# Side-chain changes in a nanobody modelled against a Bacillales XRE family regulator

The starting design was a 119-residue nanobody (VHH) positioned against a DNA-binding XRE family transcriptional regulator from Bacillales. All structures and effects on binding described here were predicted by computation, not measured. Residues are numbered sequentially along each chain, without an antibody numbering scheme.

Target sequence: MSLGSTISKKRKSLKLSQEYVAEQLGVSRQAVSKWEKNQSEPSTLNLIKLADLFDSDIGELVSPSDNAEEQKDAKTQLDRGQKDIKM

Starting nanobody: EVQLVESGGGLVQPGGSLRLSCAASGFNLYGYIISWVRQAPGKGLEWVSYILSLLDLINYADSVKGRFTISRDNSKNTLYLQMNSLRAEDTASYYCARGLSLDPRKRVWGQGTLVTVSS

Computed backbone of the complex, before any changes:
């Protein structure tokens, strides 16, 4: 199953709209639609956010990462967002 | 059944150490983001640390950096939080949770383990 099909299947099983997923990730609805159609690939950061939103194992969405710089950038953005969360 | 169970809390003097455990069952920790979160008596929830083992991503809140270390034992499907140089301000119930959100309605959470740092 392709990554795009996997994203679409998980989103639909959770009864989430593309608009809701886009809003939660801070991307456009068009970006989510393109991912689901395999017309583009999500960044590592967006894959982590998708897995978190879907409450799923990220290994189902990614191969082991080949790009240390992309992982480092994803960590930086994740850390910044986490430090802003207060409840 | 998906569960997280925390253990290892107790009473400790300032400057002391404790190691908390978070044992997972019903899922493999390796590909999930797992967070340590704490709640001091009468206060709100505070994020402490997260780990995503598959991508080797780990970070800590500024208030605990250098004193707390998160680690894992994949053979036991268990995470640990080593807490050193404990302070009175670290007194809290400590929870592990699946995901980054502090919203307990949207996450698998453990029952918590109480850490009391007092003379």
């Amino acid at each position: 199953m392709s990554l795009g099909s996997t994203i679409s299947k998980k989103r639909k099983s959770l009864k989430l709209s593309q608009e809701y997923v886009a809003e939660q990730l801070g991307v456009s609805r068009q970006a989510v639609s393109k991912w689901e159609k395999n017309q583009s690939e999500p960044s590592t950061l967006n894959l982590i956010k998708l897995a978190d939103l879907f409450d799923s194992d990220i290994g189902e969405l990614v191969s082991p990462s080949d790009n240390a710089e992309e992982q480092k950038d994803a960590k930086t953005q994740l850390d910044r967002g986490q430090k802003d969360i207060k409840m | 059944e998906v569960q997280l169970v925390e253990s290892g809390g107790g009473l400790v003097q300032p400057g002391g150490s404790l190691r908390l455990s978070c044992a997972a069952s019903g899922f493999n920790l390796y590909g999930y983001i797992i967070s340590w979160v704490r709640q001091a008596p009468g206060k709100g929830l505070e994020w402490v640390s997260y780990i995503l083992s598959l991508l080797d991503l780990i970070n800590y809140a500024d208030s605990v950096k250098g004193r707390f270390t998160i680690s894992r034992d994949n053979s036991k499907n268990t995470l640990y939080l080593q807490m050193n140089s404990l302070r009175a301000e670290d007194t809290a119930s400590y929870y592990c949770a699946r995901g980054l959100s502090l919203d307990p309605r949207k996450r698998v959470w453990g029952q918590g383990t109480l850490v009391t740092v007092s003379s």

In CDR1, G31 formed a backbone hydrogen bond with target I58, Y32 lay against target S56 and D57, and I33 touched target D52. The CDR2 leucines L52, L54 and L55 covered target I48 and I58, while binder L57 rested on target K75, and binder Y50 and N59 hydrogen-bonded to target D79. In CDR3, R98 and R107 formed salt bridges with target D55 and D52, respectively. Binder L100 contacted target D52 and Q82, and binder L102 met target I85 and M87.

## Y32->F + P104->R

Predicted affinity rose with Y32->F + P104->R, and this variant became the current lead. In CDR1, F32 still lay against target S56 and D57 but, lacking a hydroxyl, lost the hydrogen bond to the D57 backbone. Neither proline nor arginine at CDR3 position 104 held a steady target contact, although binder R107 gained a salt bridge with target D55. Extra positive charge may have suited this acidic surface, but the effects of the two changes could not be separated.

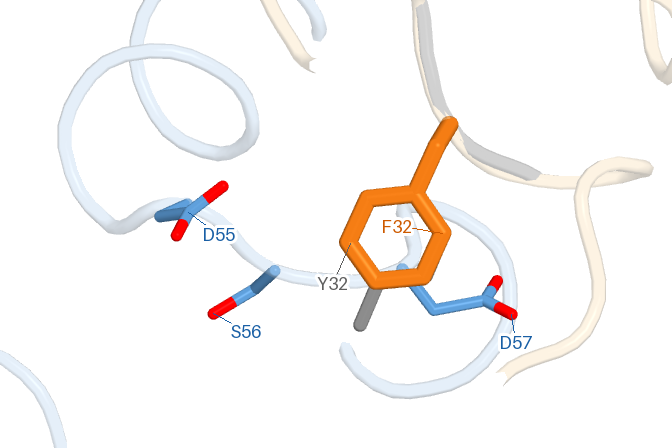
Y32->F beside target D55, S56 and D57, with the old side chain in gray, the new one in orange and target residues in blue. These views use one predicted model apiece and draw its polar contacts as dashes; the text counts only contacts that most of the models share.

## I58->D

The CDR2 change I58->D left predicted affinity about the same and was not retained. Binder position 58 hydrogen-bonded to target K75 through its backbone both before and after. That bond needs no particular side chain, which probably explains why an acid could replace a hydrophobic residue.

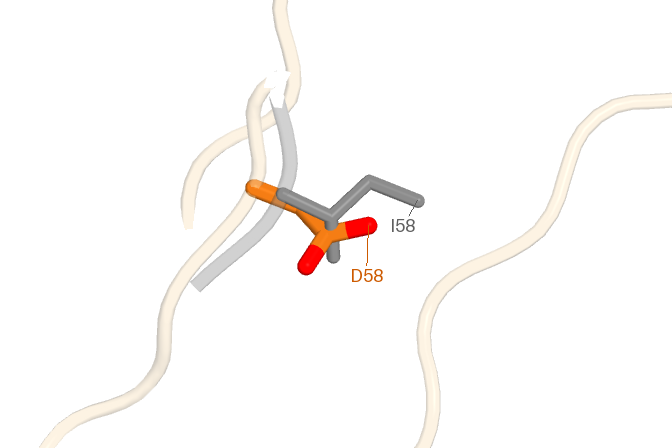
The binder change I58->D, with no target residue near enough to be drawn.

## L54->Y

L54->Y was superior by the score and was carried forward. In the current lead, this CDR2 leucine had rested on target P64, whereas the tyrosine lay across target I58, G59 and V62. The pose shifted: binder L52 gained contact with target I58, and binder W47 and L100 with target M87. Losses included the hydrogen bond from binder Y50 to target D79. The broad aromatic ring plausibly covered this nonpolar patch better than leucine, particularly over the glycine, where the helix backbone is exposed.

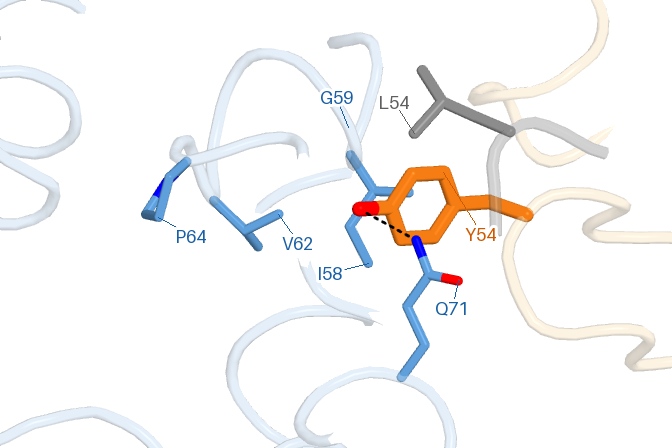
L54->Y with target I58, G59, V62, P64 and Q71.

## G31->N

With G31->N in CDR1, predicted affinity fell sharply, and glycine was kept. Asparagine preserved the backbone hydrogen bond with target I58 and added packing and a hydrogen bond to target D57, while binder L52 lost contact with target I48. These contacts did not explain so large a decline. The loop may have depended on the small size or backbone freedom of glycine.

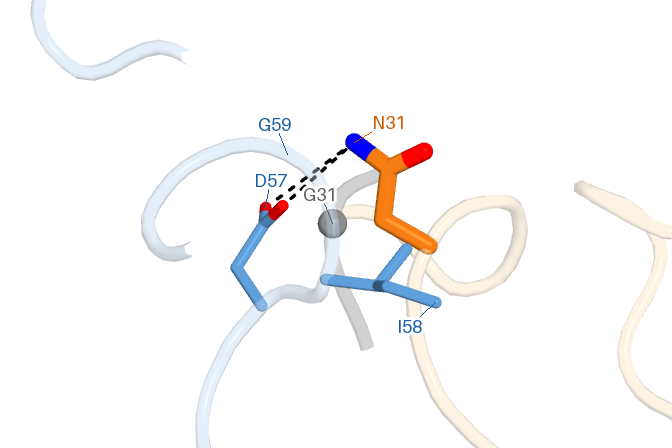
G31->N next to target D57, I58 and G59.

## F32->Y + L55->Y + S101->K + R105->E

The combination F32->Y + L55->Y + S101->K + R105->E was predicted to improve binding and became the current lead. Restoring Y32 recovered the hydrogen bond to the backbone of target D57. In CDR2, L55 had touched only target I48, but Y55 also reached target T44, I58 and Q71. In CDR3, K101 made a backbone hydrogen bond to target D52 that serine had not, while position 105 remained without a steady contact.

The pose shifted again, bringing framework V37 onto target I85 and framework L45 onto target I85 and M87. Binder I33, W47 and Y50 lost their packing on target D52, M87 and I85, respectively. Wider nonpolar coverage was a plausible source of the gain, though no single change could be credited.

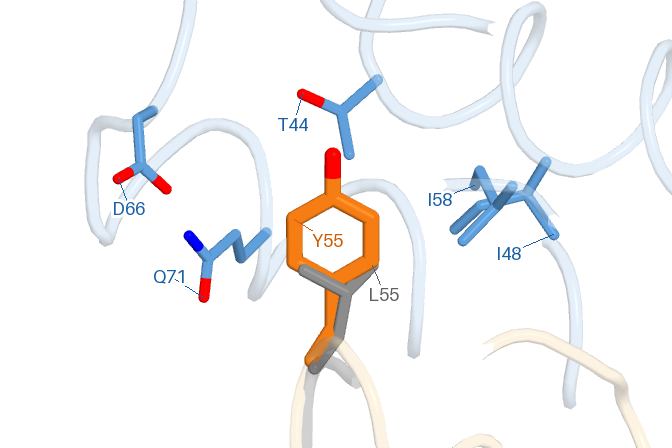
L55->Y among target T44, I48, I58, D66 and Q71, with the old binder superimposed on the new pose.

## G31->P + G99->S

G31->P + G99->S was far inferior by the score and was discarded. No reliable pose emerged, so new contacts could not be assessed. In the current lead, G31 bonded to the backbone of target I58, and G99 in CDR3 only grazed target D52. Proline restricts the backbone and has no amide hydrogen, which may have disturbed CDR1, but the serine could also have contributed.

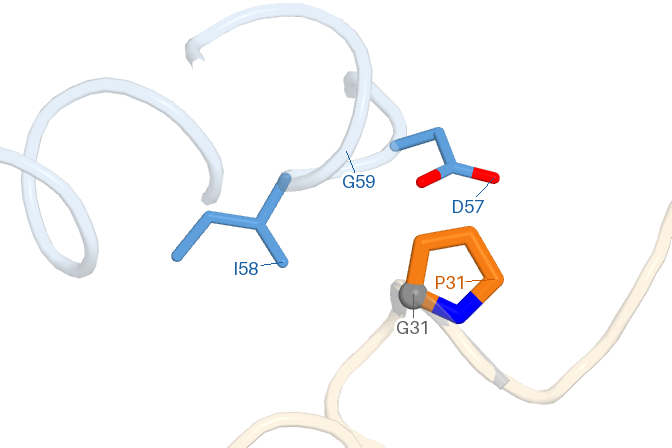
G31->P near target D57, I58 and G59, with the variant superimposed on the earlier pose.

## I33->V + Y50->F + D103->Y + R104->F

Predicted affinity was essentially unchanged by I33->V + Y50->F + D103->Y + R104->F, and the current lead stood. Binder position 33 stayed marginal, and F50 packed against target L78, which tyrosine had only brushed. In CDR3, D103 had bonded to the backbone of target D84 despite their like charges, whereas Y103 rested on target K86.

Binder R104 by now had a hydrogen bond to target Q24, a salt bridge with D52 and packing on L53. Phenylalanine covered the same residues without the polar bonds, and binder K101 gained a hydrogen bond to the backbone of target Q24. New packing and relief of charge repulsion may have offset the lost bonds.

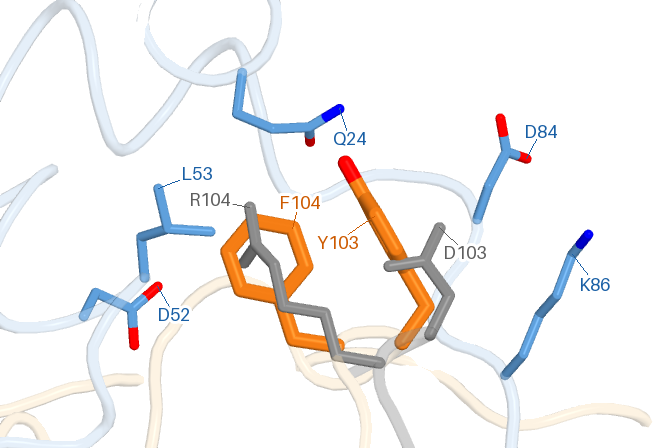
R104->F and D103->Y with target Q24, D52, L53, D84 and K86.

## Y54->E

On its own, Y54->E was predicted to impair binding severely, and it was rejected. The tyrosine had covered target I58 and G59, and with glutamate the binder could not be placed with confidence. A charged side chain probably made a poor substitute for a ring on this nonpolar patch, and repulsion from nearby target D57 may have added to the cost.

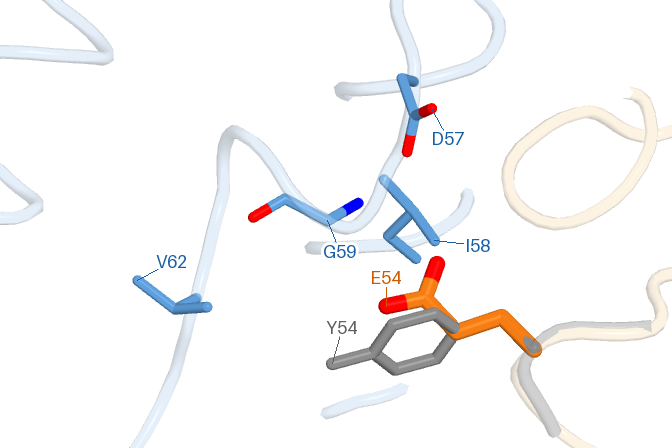
Y54->E beside target D57, I58, G59 and V62, with the variant superimposed on the earlier pose.

## G31->S + R107->G

For G31->S + R107->G, predicted affinity was much lower, and neither change was kept. S31 retained the backbone bond with target I58. Removing the CDR3 arginine eliminated its salt bridges with target D52 and D55 and its hydrogen bond to the D52 backbone. In the shifted pose, binder K101 paired with target D52, but framework V37 and L45 lost their contacts with the target's C-terminal tail. Losing R107 was a likely cause, although the earlier result with asparagine at position 31 left serine suspect too.

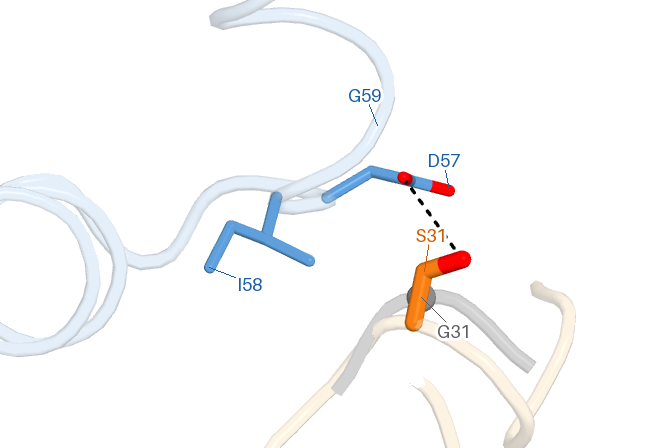
G31->S alongside target D57, I58 and G59.

## L100->I

L100->I scored about level with the current lead and was not adopted. Isoleucine kept this CDR3 position's backbone hydrogen bond to target D52 and its packing on target L78, and added packing on target D52 and R80. Binder D103, however, lost its backbone bond with target D84. The site apparently accepted either aliphatic shape.

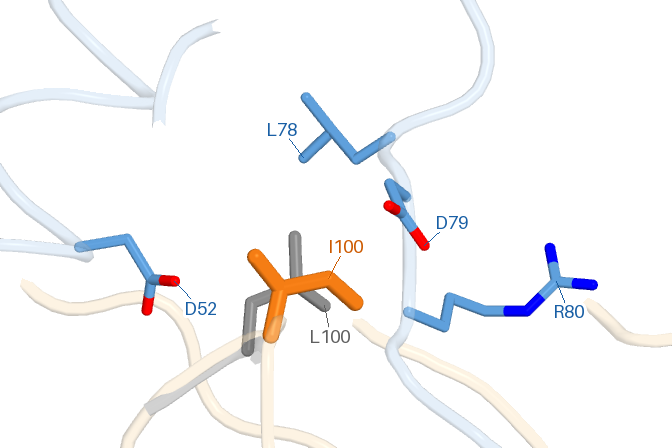
L100->I with target D52, L78, D79 and R80.

## N28->F + Y32->F + L100->G + L102->Y

A large fall in predicted affinity followed N28->F + Y32->F + L100->G + L102->Y, and the variant was dropped. It yielded no dependable pose. In the current lead, N28 hardly touched target D57, Y32 bonded to that residue's backbone, L100 packed against target L78, and L102 lay on target I85 while bonding to the backbone of target K86. Because F32 had been tolerated earlier, suspicion fell more on the other changes, especially the loss of the side chain at position 100.

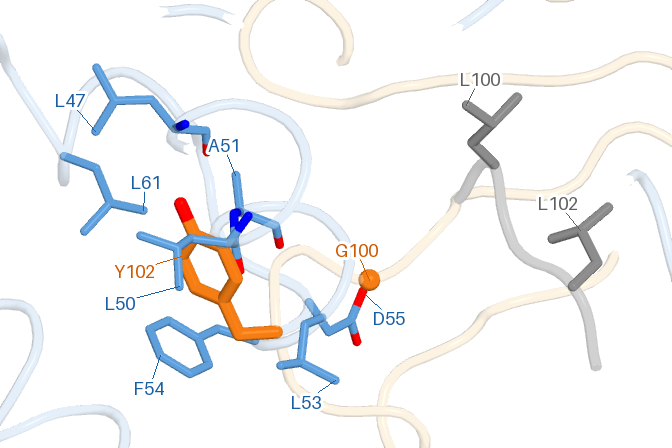
L102->Y and L100->G, with the variant superimposed on the earlier pose and target L47, L50, A51, L53, F54, D55 and L61 drawn.

## K101->S + R104->P

K101->S + R104->P, which restored two starting residues in CDR3, was markedly inferior by the score and was not retained. Neither restored residue held a steady contact. The backbone bond from K101 to target D52 disappeared, as did the contacts of R104 with target Q24, D52 and L53. The pose shifted, and framework V37 and L45 left the target's tail. At least one of the replaced residues therefore appeared to support this arrangement, through its contacts or the loop shape it allowed.

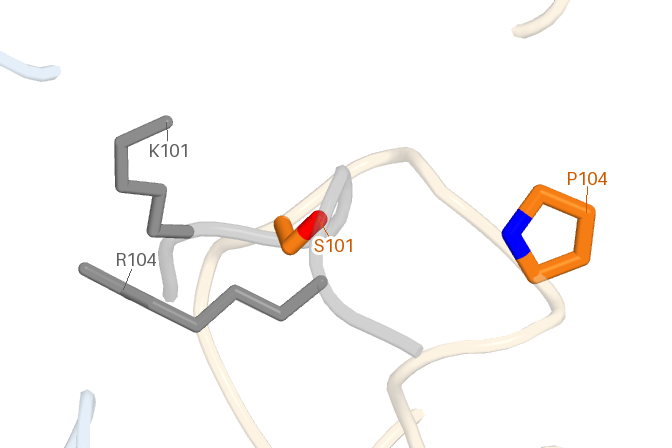
R104->P and K101->S, with the old binder superimposed on the new pose and no target residue near enough to be drawn.

## G31->L + L52->S + Y55->V + L57->S

Predicted affinity dropped steeply with G31->L + L52->S + Y55->V + L57->S, so the current lead was kept. The modelled placement was too uncertain to interpret. The CDR2 changes shortened side chains that had covered target T44, I48, I58, Q71 and K75, probably removing much of the hydrophobic interface. Replacing binder G31 could also have been responsible.

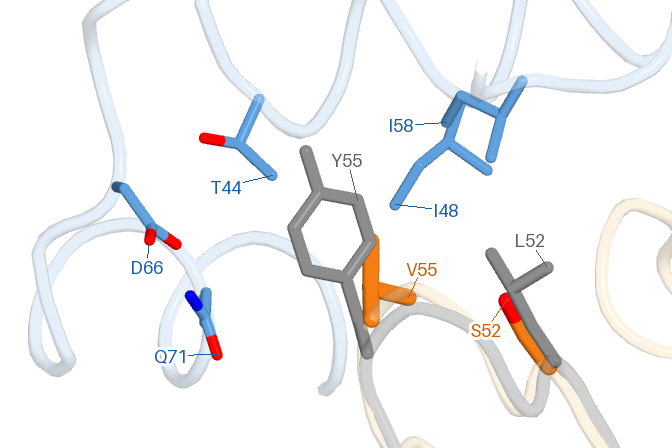
Y55->V and L52->S near target T44, I48, I58, D66 and Q71, with the variant superimposed on the earlier pose.

## Y54->K + L102->Y + R104->Y + R107->Y

The variant Y54->K + L102->Y + R104->Y + R107->Y was predicted to impair binding greatly and was set aside. It had no trustworthy pose. Lysine put a charge where Y54 had covered target I58 and G59, and tyrosine enlarged the residue resting on target I85. Both arginines that had paired with target D52 were also removed. An aromatic residue at position 104 had been tolerated in another combination, making the other changes more likely causes.

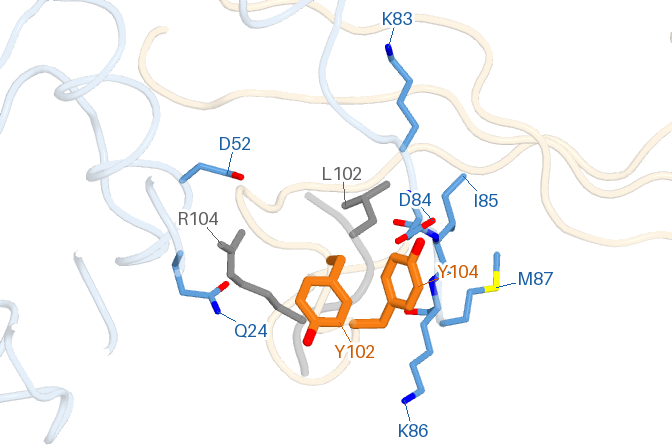
L102->Y and R104->Y with target Q24, D52 and K83 through M87, the variant being superimposed on the earlier pose.

## Y32->F + L57->Q + L100->F + K106->P

With Y32->F + L57->Q + L100->F + K106->P, predicted affinity was far lower, and the changes were not carried forward. F32 again lacked the bond to the backbone of target D57. Binder Q57 lost the leucine's packing on target K75 and only skimmed target I48. F100 kept the backbone bond to target D52 but packed there instead of on target L78, and P106 lost the lysine's faint contact with target D55. As the pose shifted, framework V37 and L45 separated from target I85, and framework Y95 from target M87. The combined loss of packing may have explained the decline.

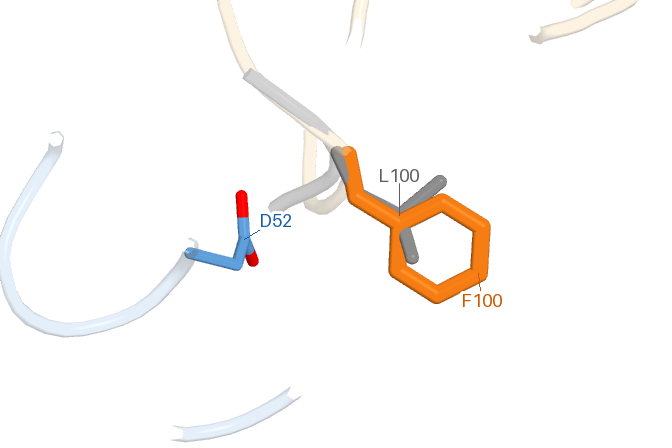
L100->F beside target D52, with the old binder superimposed on the new pose.

## Y54->K + Y55->L + I58->K + G99->P

Y54->K + Y55->L + I58->K + G99->P was much inferior by the score and was rejected. No pose could be assigned with confidence. The variant lacked both CDR2 rings that had covered target I58 and its surroundings, a plausible cause. Binder I58 and G99 had made only marginal contact with target K75 and D52, respectively, although proline could have distorted CDR3.

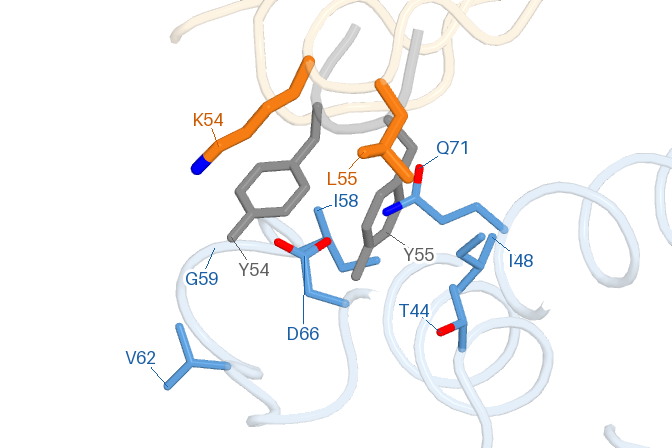
Y55->L and Y54->K among target T44, I48, I58, G59, V62, D66 and Q71, with the variant superimposed on the earlier pose.

## Final design

The best design overall was the lead established by F32->Y + L55->Y + S101->K + R105->E. Its net changes from the start were L54->Y + L55->Y + S101->K + P104->R + R105->E. Its predicted affinity was far higher than that of the starting design, and its interface was modelled with confidence.

Final nanobody: EVQLVESGGGLVQPGGSLRLSCAASGFNLYGYIISWVRQAPGKGLEWVSYILSYYDLINYADSVKGRFTISRDNSKNTLYLQMNSLRAEDTASYYCARGLKLDREKRVWGQGTLVTVSS

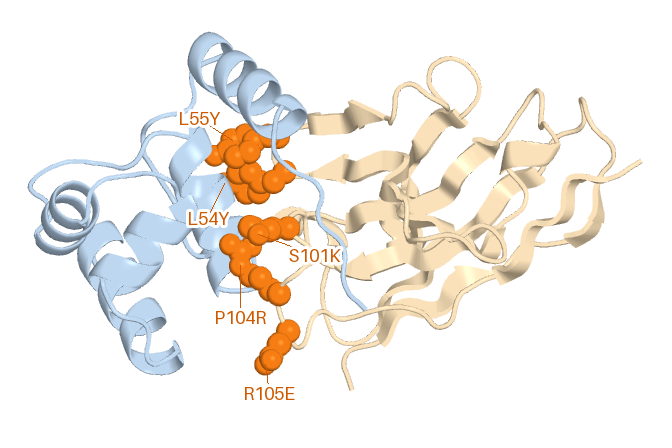
The final complex, with the target in pale blue, the binder in pale orange and side chains that differ from the start as orange spheres.

## What the predictions favored on this target

The predictions favored broad, uncharged coverage of target T44, I48, I58 and G59, supplied by binder L52, Y54 and Y55. Tyrosine at position 54 was the only gain traced to a single change. Beside this patch, they favored glycine at binder position 31, while position 32 accepted tyrosine or phenylalanine.

The acidic target residues D52 and D55 were met by binder R98, R104 and R107, with backbone bonds to D52 from binder L100 and K101. Position 100 accepted leucine or isoleucine, and phenylalanine was tolerated at position 104 in combination. Target I85 and M87 in the tail lay against hydrophobic binder residues V37, L45, Y95, L102 and W109, and several large predicted losses coincided with that packing coming apart.

The predictions argued against replacing binder G31 or placing a charge at position 54. With less certainty, because the changes came in groups, they also disfavored shrinking the hydrophobic CDR2 side chains, removing R107, using glycine or phenylalanine at position 100, and reverting positions 101 and 104 together.